# Nanobody design against a Planctomycetota ERCC4 domain protein

The target was an ERCC4 domain-containing protein from Planctomycetota, and the sequence used may be only one domain of it. The site lay where the start of the chain, an internal loop and the C-terminal helix with its short tail came together.

Target sequence: MKLSPTLIIDTREQAPFVFANLPSEPGTLDTGDYSVRGLEHLVAVERKSLDDLLACVGRERDRFKRELQRLRAYRFRLLIVEATAADLEQGAYPGGGEGARPLWRSKLTPAHVLGSLAAWTAQYTLPVWLGGTHDEAGRFAERFLYQAARTVAGEAEAVFG

Starting nanobody (VHH): DVQLQASGGGSVQAGGSLRLSCVASQNLNSFILMGWYRQVPGSQRERVALIYKGLLMYAGSVEGRFTISRDNAKNSIYLQMNNLKPEDSAVYYCRASGSGDYWGQGTQVTVSS

Predicted structure:
């Protein structure tokens, strides 16, 4: 069977990825920013810029934890962060630009940020991907969404022939 | 138990279209797999188009030409077959599966050159 998934971009997504290989359309999602048409109840990808992540570690923490709890209901779930590990540890600009962006402008330390990601990964069984730039993150999100659809399609093959 | 009634087959010239229908005796939401298979005499039944947990899937030989759909109000699934080719000639069977596994009686499609 050939698989040709259409991706769903939540209508509230302010900085949508541009998907190079798969078609996409807008839709209303209960959780997350991206899903797959027909699989909205099984697949959720949440996008966070570095600034969004810092807010979620700090003042938006309680709101974000409610979203993390909702993500637990999804068989295929991913938090994708538009930063590298170096960005988080050193405050460097995502994607290797000019000068370091200091995390110290917030009251957060690298230890708080990395500790929070580790805690959320463990406590909510949530895959986290440090996707680098917006475009790099978008390419990974597309691959993840395709693999989620492919996994479901493979079940149909294995169980029902 | 569950009954599936397939219809809509017939004879057409290459390049023509047909629409197959399959009416279920119960609500389609009770099934996790629905779709269409086909069989040529002497060969194994092969998958044509499936709906599995909401995901639409097509055999490579029909992708872009065939469209599977469902109408929950009529307990029906459909196969719209466009740009038909002689190699599409077969008996087409609908299937619905969940707690049980049910097949329609088949409907013949014949495409002449």
């Amino acid at each position: 069977m050939k698989l040709s998934p259409t991706l769903i971009i939540d209508t509230r997504e302010q900085a949508p990825f541009v998907f190079a290989n798969l078609p996409s359309e807008p839709g209303t999602l209960d959780t997350g920013d991206y899903s797959v048409r027909g699989l909205e109840h099984l697949v959720a990808v949440e996008r966070k810029s570095l600034d969004d992540l810092l807010a979620c570690v700090g003042r938006e923490r309680d709101r974000f934890k409610r979203e993390l709890q909702r993500l637990r209901a999804y068989r295929f779930r991913l938090l994708i962060v538009e930063a590298t590990a170096a960005d988080l540890e050193q405050g460097a600009y995502p994607g290797g630009g000019e000068g370091a962006r200091p995390l110290w402008r917030s009251k957060l330390t690298p230890a708080h940020v990395l500790g929070s990601l580790a805690a959320w990964t463990a406590q909510y069984t949530l895959p986290v991907w440090l996707g680098g730039t917006h475009d790099e993150a978008g390419r990974f999100a597309e691959r993840f969404l395709y693999q989620a659809a492919r996994t479901v399609a493979g079940e149909a093959e294995a169980v029902f022939g | 138990d569950v009954q599936l009634q397939a219809s809509g087959g017939g004879s057409v010239q290459a390049g023509g279209s047909l629409r197959l229908s399959c009416v279920a005796s119960q609500n389609l939401n009770s099934f996790i797999l629905m779709g269409w298979y086909r069989q040529v005499p002497g060969s194994q039944r092969e998958r044509v188009a499936l709906i599995y947990k909401g995901l639409l899937m097509y055999a490579g030989s029909v992708e872009g030409r065939f469209t599977i759909s469902r109408d929950n109000a009529k307990n029906s699934i459909y196969l719209q077959m466009n740009n038909l080719k002689p190699e599409d000639s077969a008996v087409y069977y609908c299937r619905a599966s969940g707690s049980g596994d049910y097949w329609g009686q088949g409907t013949q499609v014949t495409v002449s050159s």

Residues are numbered sequentially along each chain, without an antibody numbering scheme. All structures and effects described here came from a predictive model rather than measurement, and real binding may differ.

In the starting design, the nanobody's CDR2 lay against the target's N-terminus and helix, while CDR1 and CDR3 met the target's Phe160. Each step made one or more replacements in the incumbent, the best design up to that point, and was compared with it.

## 1. Positions 33, 50 and 52

With histidine in place of Leu33 in CDR1, and phenylalanine in place of Leu50 and glycine in place of Tyr52 in CDR2, the nanobody was far less likely to bind, by the model. Leu33 had rested on the target's Phe160 and Leu50 on its Met1, while Tyr52 had covered Val152, Glu155, Ala156 and Phe160 and hydrogen-bonded to Glu155. The variant could not be placed reliably on the target, so its contacts were unknown and no single replacement could be blamed. The starting design stayed.

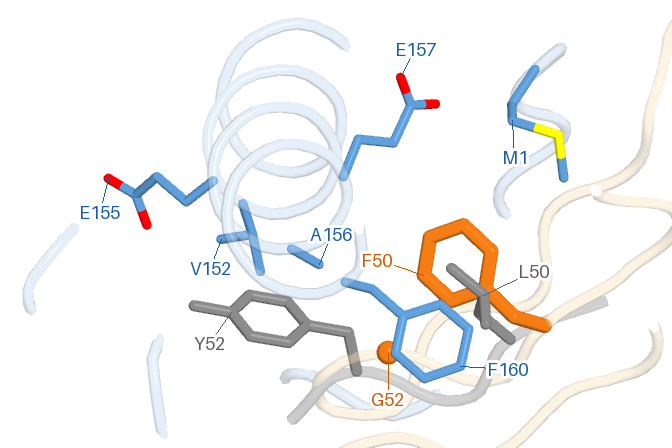
Phenylalanine in place of Leu50 and glycine in place of Tyr52 near Met1, Glu155 and Phe160, with old side chains gray, new ones orange and target residues blue. Here and below, any dashes link polar atoms that lie close in one sampled model; the text goes by what most predictions agree on, which may be fewer bonds.

## 2. Positions 57 and 58

Phenylalanine in place of Met57 and methionine in place of Tyr58, both in CDR2, were predicted to be strongly deleterious. Met57 had touched the target's Met1 and Ala153, and the ring also reached Leu3, Ala156 and Phe160. Position 58 kept its backbone hydrogen bond to the target's Lys2. However, the binder's Tyr52 lost its hydrogen bond to Glu155, and its Ile32 left Phe160. The rigid ring may have shifted its neighbours, though it was not tested alone. The pair was dropped.

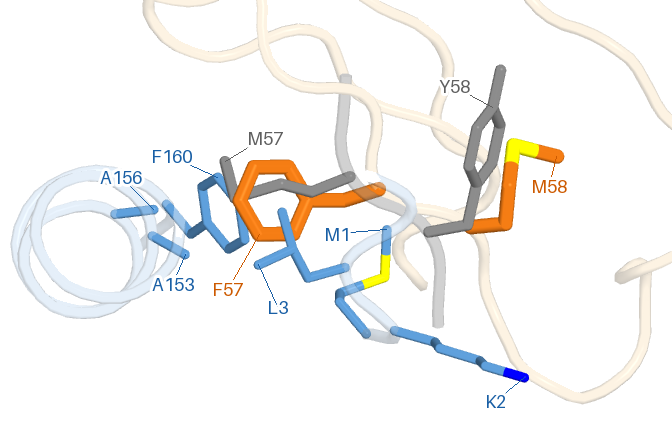
Phenylalanine in place of Met57 and methionine in place of Tyr58, with the target's Met1, Lys2, Leu3, Ala153, Ala156 and Phe160.

## 3. Position 97

Methionine in place of Ser97 in CDR3 ranked worse. Both side chains touched the target's Phe160, so the longer, greasier one found no new partner. Meanwhile the binder's Ile32 lost Phe160, and its framework Arg47 lost the target's Gly161, suggesting a less favourable fit around the tail. Serine was retained.

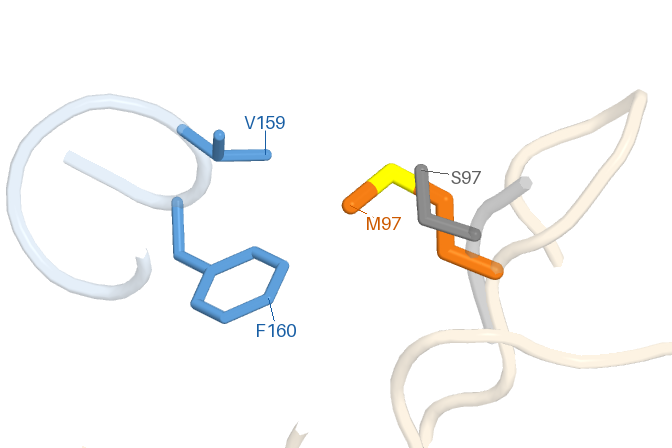
Methionine in place of Ser97, beside the target's Val159 and Phe160.

## 4. Position 59

Glycine in place of Ala59 in CDR2 was predicted to be neutral. Either residue only grazed the target's Met1, so the alanine methyl group probably contributed little. The incumbent was unchanged.

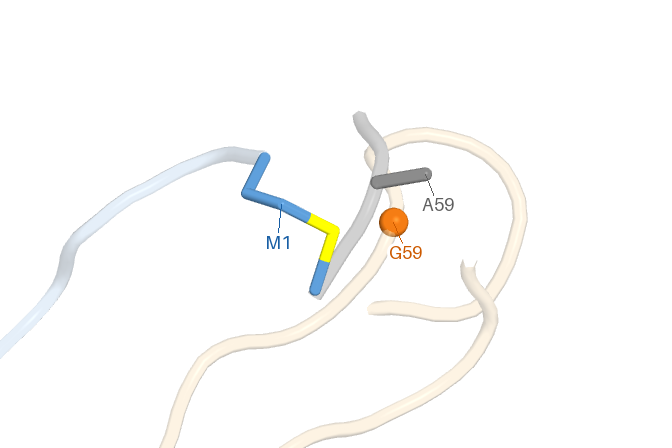
Glycine in place of Ala59, near the target's Met1.

## 5. Positions 53 and 56

With tyrosine in place of Lys53 and threonine in place of Leu56, both in CDR2, the nanobody was predicted to bind more tightly. Lys53 had formed a salt bridge with the target's Glu155, but close to the like-charged Arg75. Tyr53 instead lay against Leu39 and Leu42 of the target's loop. Thr56 merely brushed the target's Leu3, where leucine had made no lasting contact.

The binder's Leu33 also gained Ala156 and Val159, and its framework Tyr37 reached Phe160, although Ile32 and Tyr52 left that ring. Covering nonpolar surface while removing a charge repulsion plausibly helped, but the replacements were not separated here. This design became the incumbent.

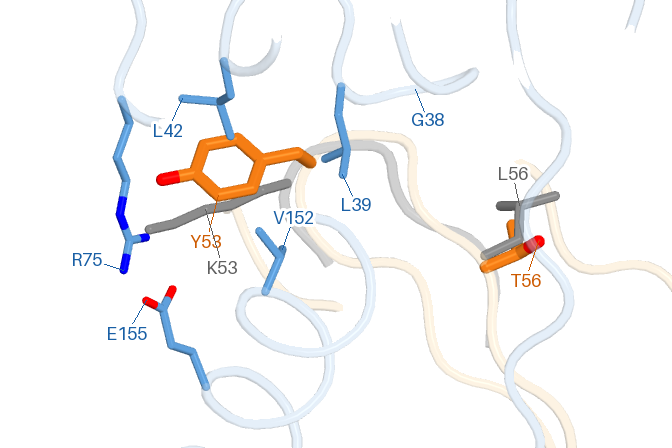
Tyrosine in place of Lys53 and threonine in place of Leu56, with the target's Leu39, Leu42, Arg75 and Glu155.

## 6. Positions 35 and 95

The predicted effect of phenylalanine in place of Gly35 in CDR1, together with tyrosine in place of Arg95 in CDR3, was strongly negative. Phe35 pressed against the target's Phe160, which glycine had only skimmed. Arg95 had both lain against Phe160 and hydrogen-bonded to its backbone, whereas Tyr95 held no lasting contact. The binder's Leu33 also lost Ala156, and Tyr53 lost Leu39. Crowding at position 35 or the missing arginine could have been responsible, and neither replacement was kept.

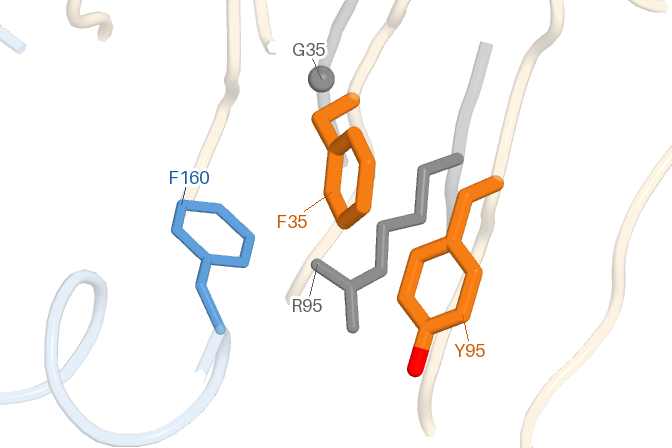
Tyrosine in place of Arg95 and phenylalanine in place of Gly35, around the target's Phe160.

## 7. Position 58

Phenylalanine in place of Tyr58 ranked about the same as the incumbent. The hydrogen bond to the target's Lys2 ran from backbone to backbone and survived, so the tyrosine hydroxyl appeared dispensable. Tyr58 stayed.

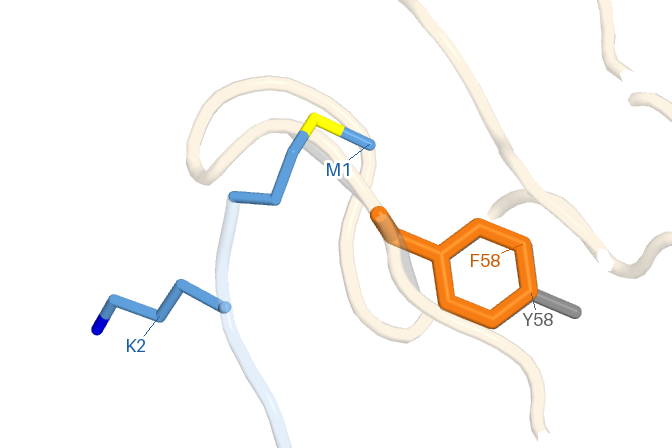
Phenylalanine in place of Tyr58, beside the target's Met1 and Lys2.

## 8. Positions 33, 53 and 97

Glutamine in place of Leu33, lysine in place of Tyr53 and histidine in place of Ser97 gave a design predicted to bind much more weakly. Gln33 kept the target's Phe160 but lost Ala156 and Val159. Lys53 traded the loop leucines for its earlier position near Glu155 and Arg75, and His97 touched Phe160 as serine had. The hydrogen bonds from the binder's Gly54 to the target's Gly38, and from Arg95 to Phe160, disappeared. Polar side chains probably suited the nonpolar patches poorly, and the set was discarded.

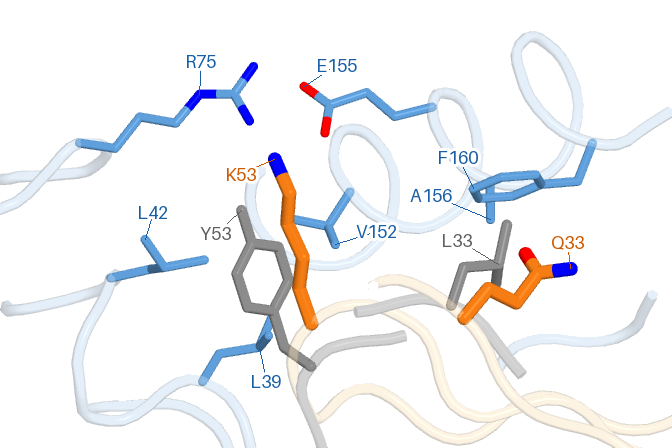
Lysine in place of Tyr53 and glutamine in place of Leu33, with the target's Leu39, Leu42, Arg75, Glu155, Ala156 and Phe160.

## 9. Positions 33 and 53

A design with isoleucine in place of Leu33 and asparagine in place of Tyr53 ranked far worse. Ile33, equally nonpolar but branched nearer the backbone, missed the target's Val159. The shorter Asn53 kept Leu42 but not Leu39, and neighbouring Gly54 lost its backbone bond to the target's Gly38. Both positions seemed to reach less of the target, although their shares of the loss were unknown. The incumbent stood.

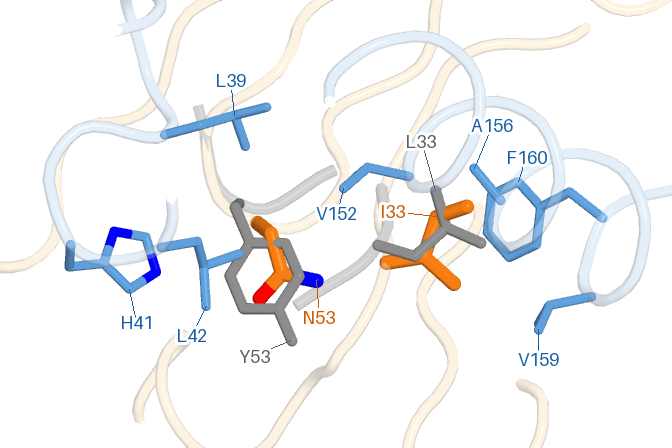
Asparagine in place of Tyr53 and isoleucine in place of Leu33, with the target's Leu39, Leu42, Ala156, Val159 and Phe160.

## 10. Position 33

Glutamate in place of Leu33, on its own, made the nanobody much less likely to bind, by the model. Of the target's Ala156, Val159 and Phe160, only the last remained in contact. A carboxylate is costly to strip of water, and this nonpolar patch presumably offered nothing in return. The disturbance extended to CDR2, where Tyr53 lost Leu39, Gly54 lost Gly38 and Met57 lost Ala156. Leucine was kept.

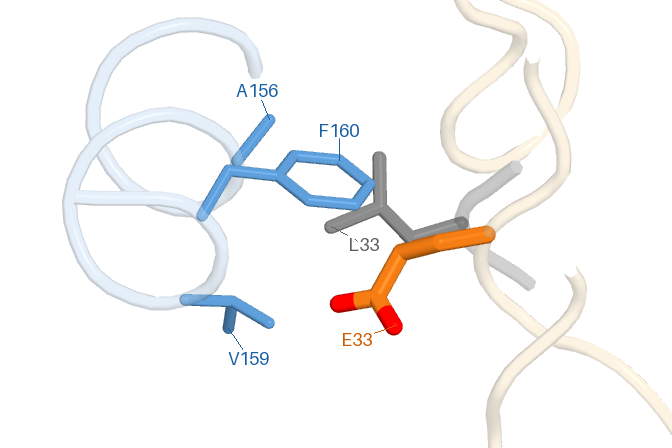
Glutamate in place of Leu33, facing the target's Ala156, Val159 and Phe160.

## 11. Positions 54 and 95

Aspartate in place of Gly54 in CDR2 and glycine in place of Arg95 had a large negative predicted effect. Asp54 preserved the backbone bond to the target's Gly38 and added some packing there. Gly95 gave up the arginine's hydrogen bond and nearly all its contact with Phe160. The binder's Trp103 gained contact with that ring, while Leu50 lost it. As in step 6, removing Arg95 accompanied a large drop, but again a second replacement could have contributed. Both were rejected.

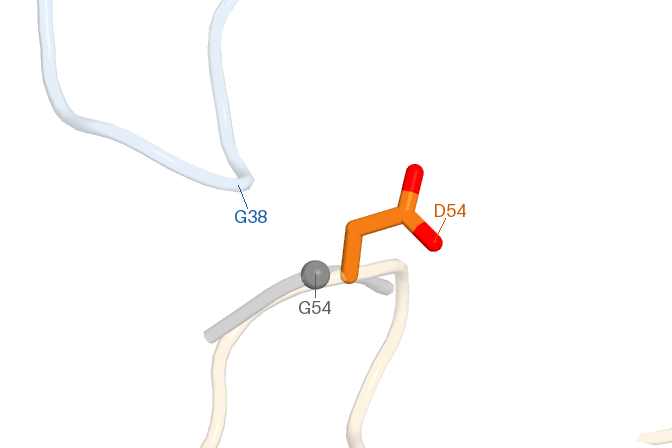
Aspartate in place of Gly54, next to the target's Gly38.

## 12. Position 53

With serine in place of Tyr53 as the only replacement, the design was predicted to bind far more weakly. Tyrosine had covered the target's Leu39 and Leu42, whereas serine made only glancing contact with the loop and Val152. The contacts that the binder's Leu33 and Tyr37 had gained in step 5 also vanished. Serine carries no charge, so this suggested that the ring itself mattered, beyond relieving the repulsion from Arg75. Tyr53 remained.

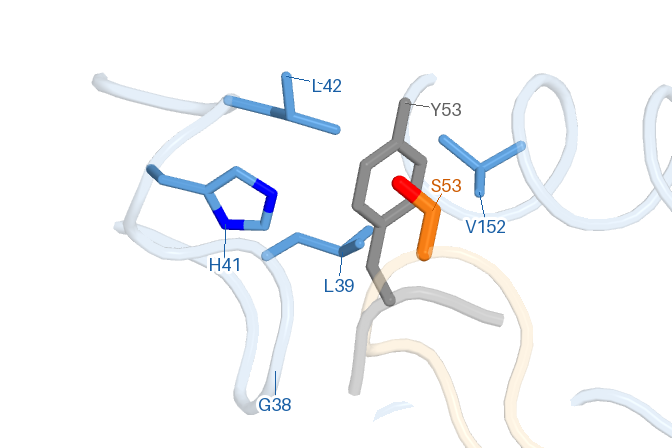
Serine in place of Tyr53, with the target's Gly38, Leu39, His41, Leu42 and Val152.

## 13. Positions 33 and 58

Tryptophan in place of Leu33 and glutamine in place of Tyr58 ranked far below the incumbent. Trp33 touched the target's Val159 and Phe160 but not Ala156, and Gln58 retained the backbone bond to Lys2. In CDR3, Arg95 lost its hydrogen bond to Phe160 and Ser97 lost contact with it. The indole may have been too bulky there, though losing the ring at position 58 could also have mattered. Neither was carried forward.

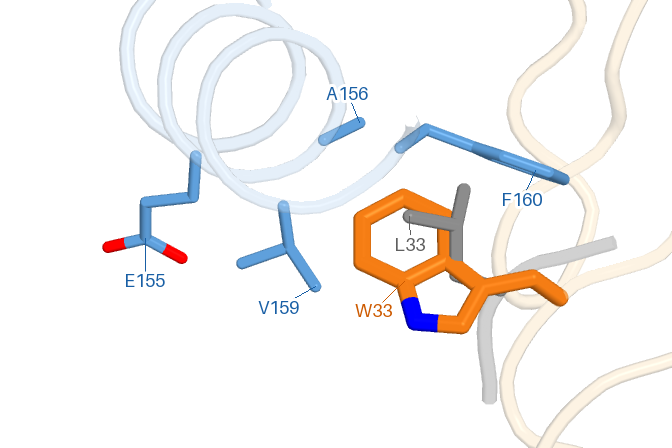
Tryptophan in place of Leu33, with the target's Glu155, Ala156, Val159 and Phe160.

## 14. Positions 35, 55 and 58

Isoleucine in place of Gly35, histidine in place of Leu55 and phenylalanine in place of Tyr58 left the nanobody far less likely to bind, by the model. No dependable binding arrangement emerged. Phe58 had been neutral alone, which pointed to the other replacements. Leu55 in CDR2 had sat among the target's Leu3, Leu39, Ala149, Val152 and Ala153, a nonpolar pocket unlikely to suit histidine, while Ile35 might have crowded Phe160. The incumbent was retained.

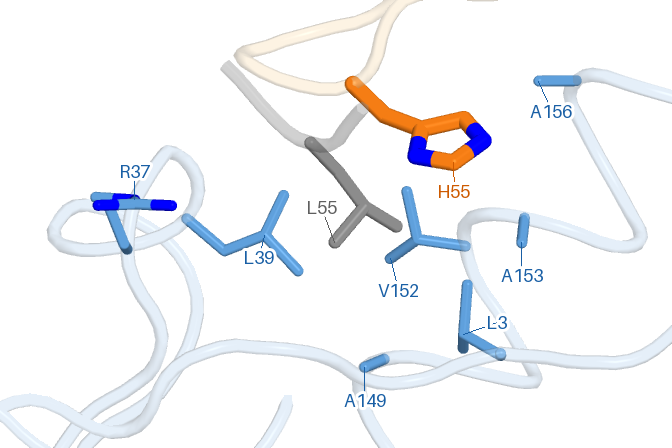
Histidine in place of Leu55, with the target's Leu3, Leu39, Ala149, Val152 and Ala153.

## 15. Positions 58, 97 and 98

Tryptophan in place of Tyr58, with glutamate in place of Ser97 and serine in place of Gly98 in CDR3, was predicted to be beneficial. Trp58 kept the backbone bond and added packing against the target's Lys2, Leu3 and Ser4. Glu97 reached Val159 as well as Phe160, while position 98 stayed clear of the target.

The binder's Arg47 gained a hydrogen bond to the backbone of Glu157, but Tyr52 lost its bond to Glu155. Broader coverage of the N-terminus and helix end may have explained the gain, though no replacement was isolated. All three entered the new incumbent.

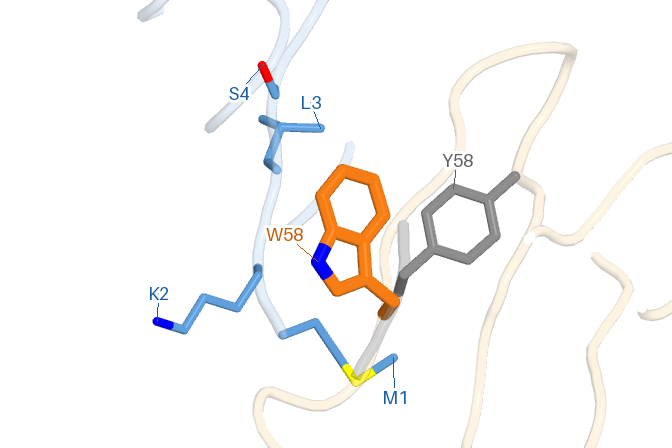
Tryptophan in place of Tyr58, along the target's Met1, Lys2, Leu3 and Ser4.

## 16. Positions 33, 35 and 96

The nanobody was predicted to bind more weakly with isoleucine in place of Leu33, serine in place of Gly35 and serine in place of Ala96 in CDR3. Ile33 held the target's Ala156 and Val159 but lost Phe160. Neither serine kept the light touch on Phe160 that its predecessor had made, and the binder's Tyr37 lost a hydrogen bond to that residue's backbone. A looser hold on Phe160 was a plausible cause, and the replacements were set aside.

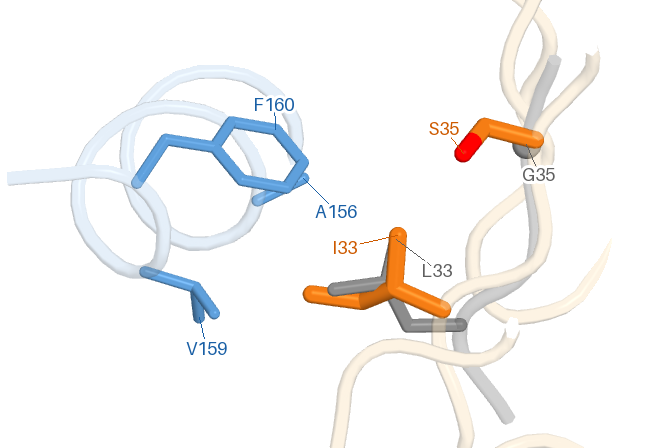
Isoleucine in place of Leu33 and serine in place of Gly35, with the target's Ala156, Val159 and Phe160.

## 17. Position 52

For lysine in place of Tyr52, the predicted effect was positive. The tyrosine had still touched the target's Val152, Glu155 and Ala156, but no longer hydrogen-bonded to Glu155. Lysine kept Val152 and Ala156 and formed a salt bridge with Glu155, apparently without the close approach to Arg75 seen from position 53. Its hydrocarbon stem and charged tip seemed well matched to this mixed surface. The binder's Tyr53 also gained Val152, and Arg47 hydrogen-bonded to the backbone of Phe160. The replacement was adopted.

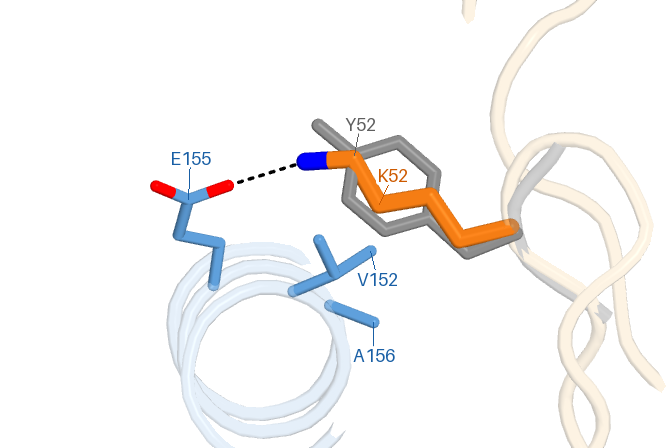
Lysine in place of Tyr52, with the target's Val152, Glu155 and Ala156.

## The best design and what the target favoured

The design from step 17 was the best overall. It carried Lys52, Tyr53, Thr56, Trp58, Glu97 and Ser98, ranked far better than the start and had a confidently predicted interface.

Final sequence: DVQLQASGGGSVQAGGSLRLSCVASQNLNSFILMGWYRQVPGSQRERVALIKYGLTMWAGSVEGRFTISRDNAKNSIYLQMNNLKPEDSAVYYCRAESSGDYWGQGTQVTVSS

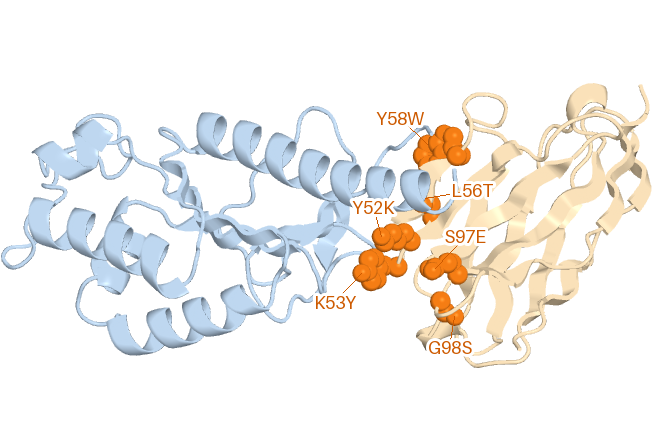
The whole final complex, with the target pale blue, the binder pale orange and side chains that differ from the start shown as orange spheres.

The predictions favoured a binder whose CDR2 spanned the target's N-terminus, loop and helix. The best-supported choices were a large aromatic side chain at position 53 against the target's Leu39 and Leu42, and lysine at 52 to pair with Glu155. The binder's Leu55 filled the nonpolar pocket, Met57 lay between Met1 and the helix, and the backbones of residues 54 and 58 bonded to Gly38 and Lys2. Tryptophan at 58 added packing, though its own benefit was not isolated.

At the helix end, the predictions favoured leucine at 33 against Ala156, Val159 and Phe160. The binder's Leu50, Arg95 and Glu97 also surrounded Phe160, while framework Tyr37 and Arg47 bonded to its backbone.

Replacements to avoid, judged singly, were glutamate at 33, serine at 53 and methionine at 97. Other substitutes for Leu33, any side chain tried at 35, removal of Arg95, histidine at 55 and phenylalanine at 57 appeared only in combinations that ranked worse, so the case against each was less certain.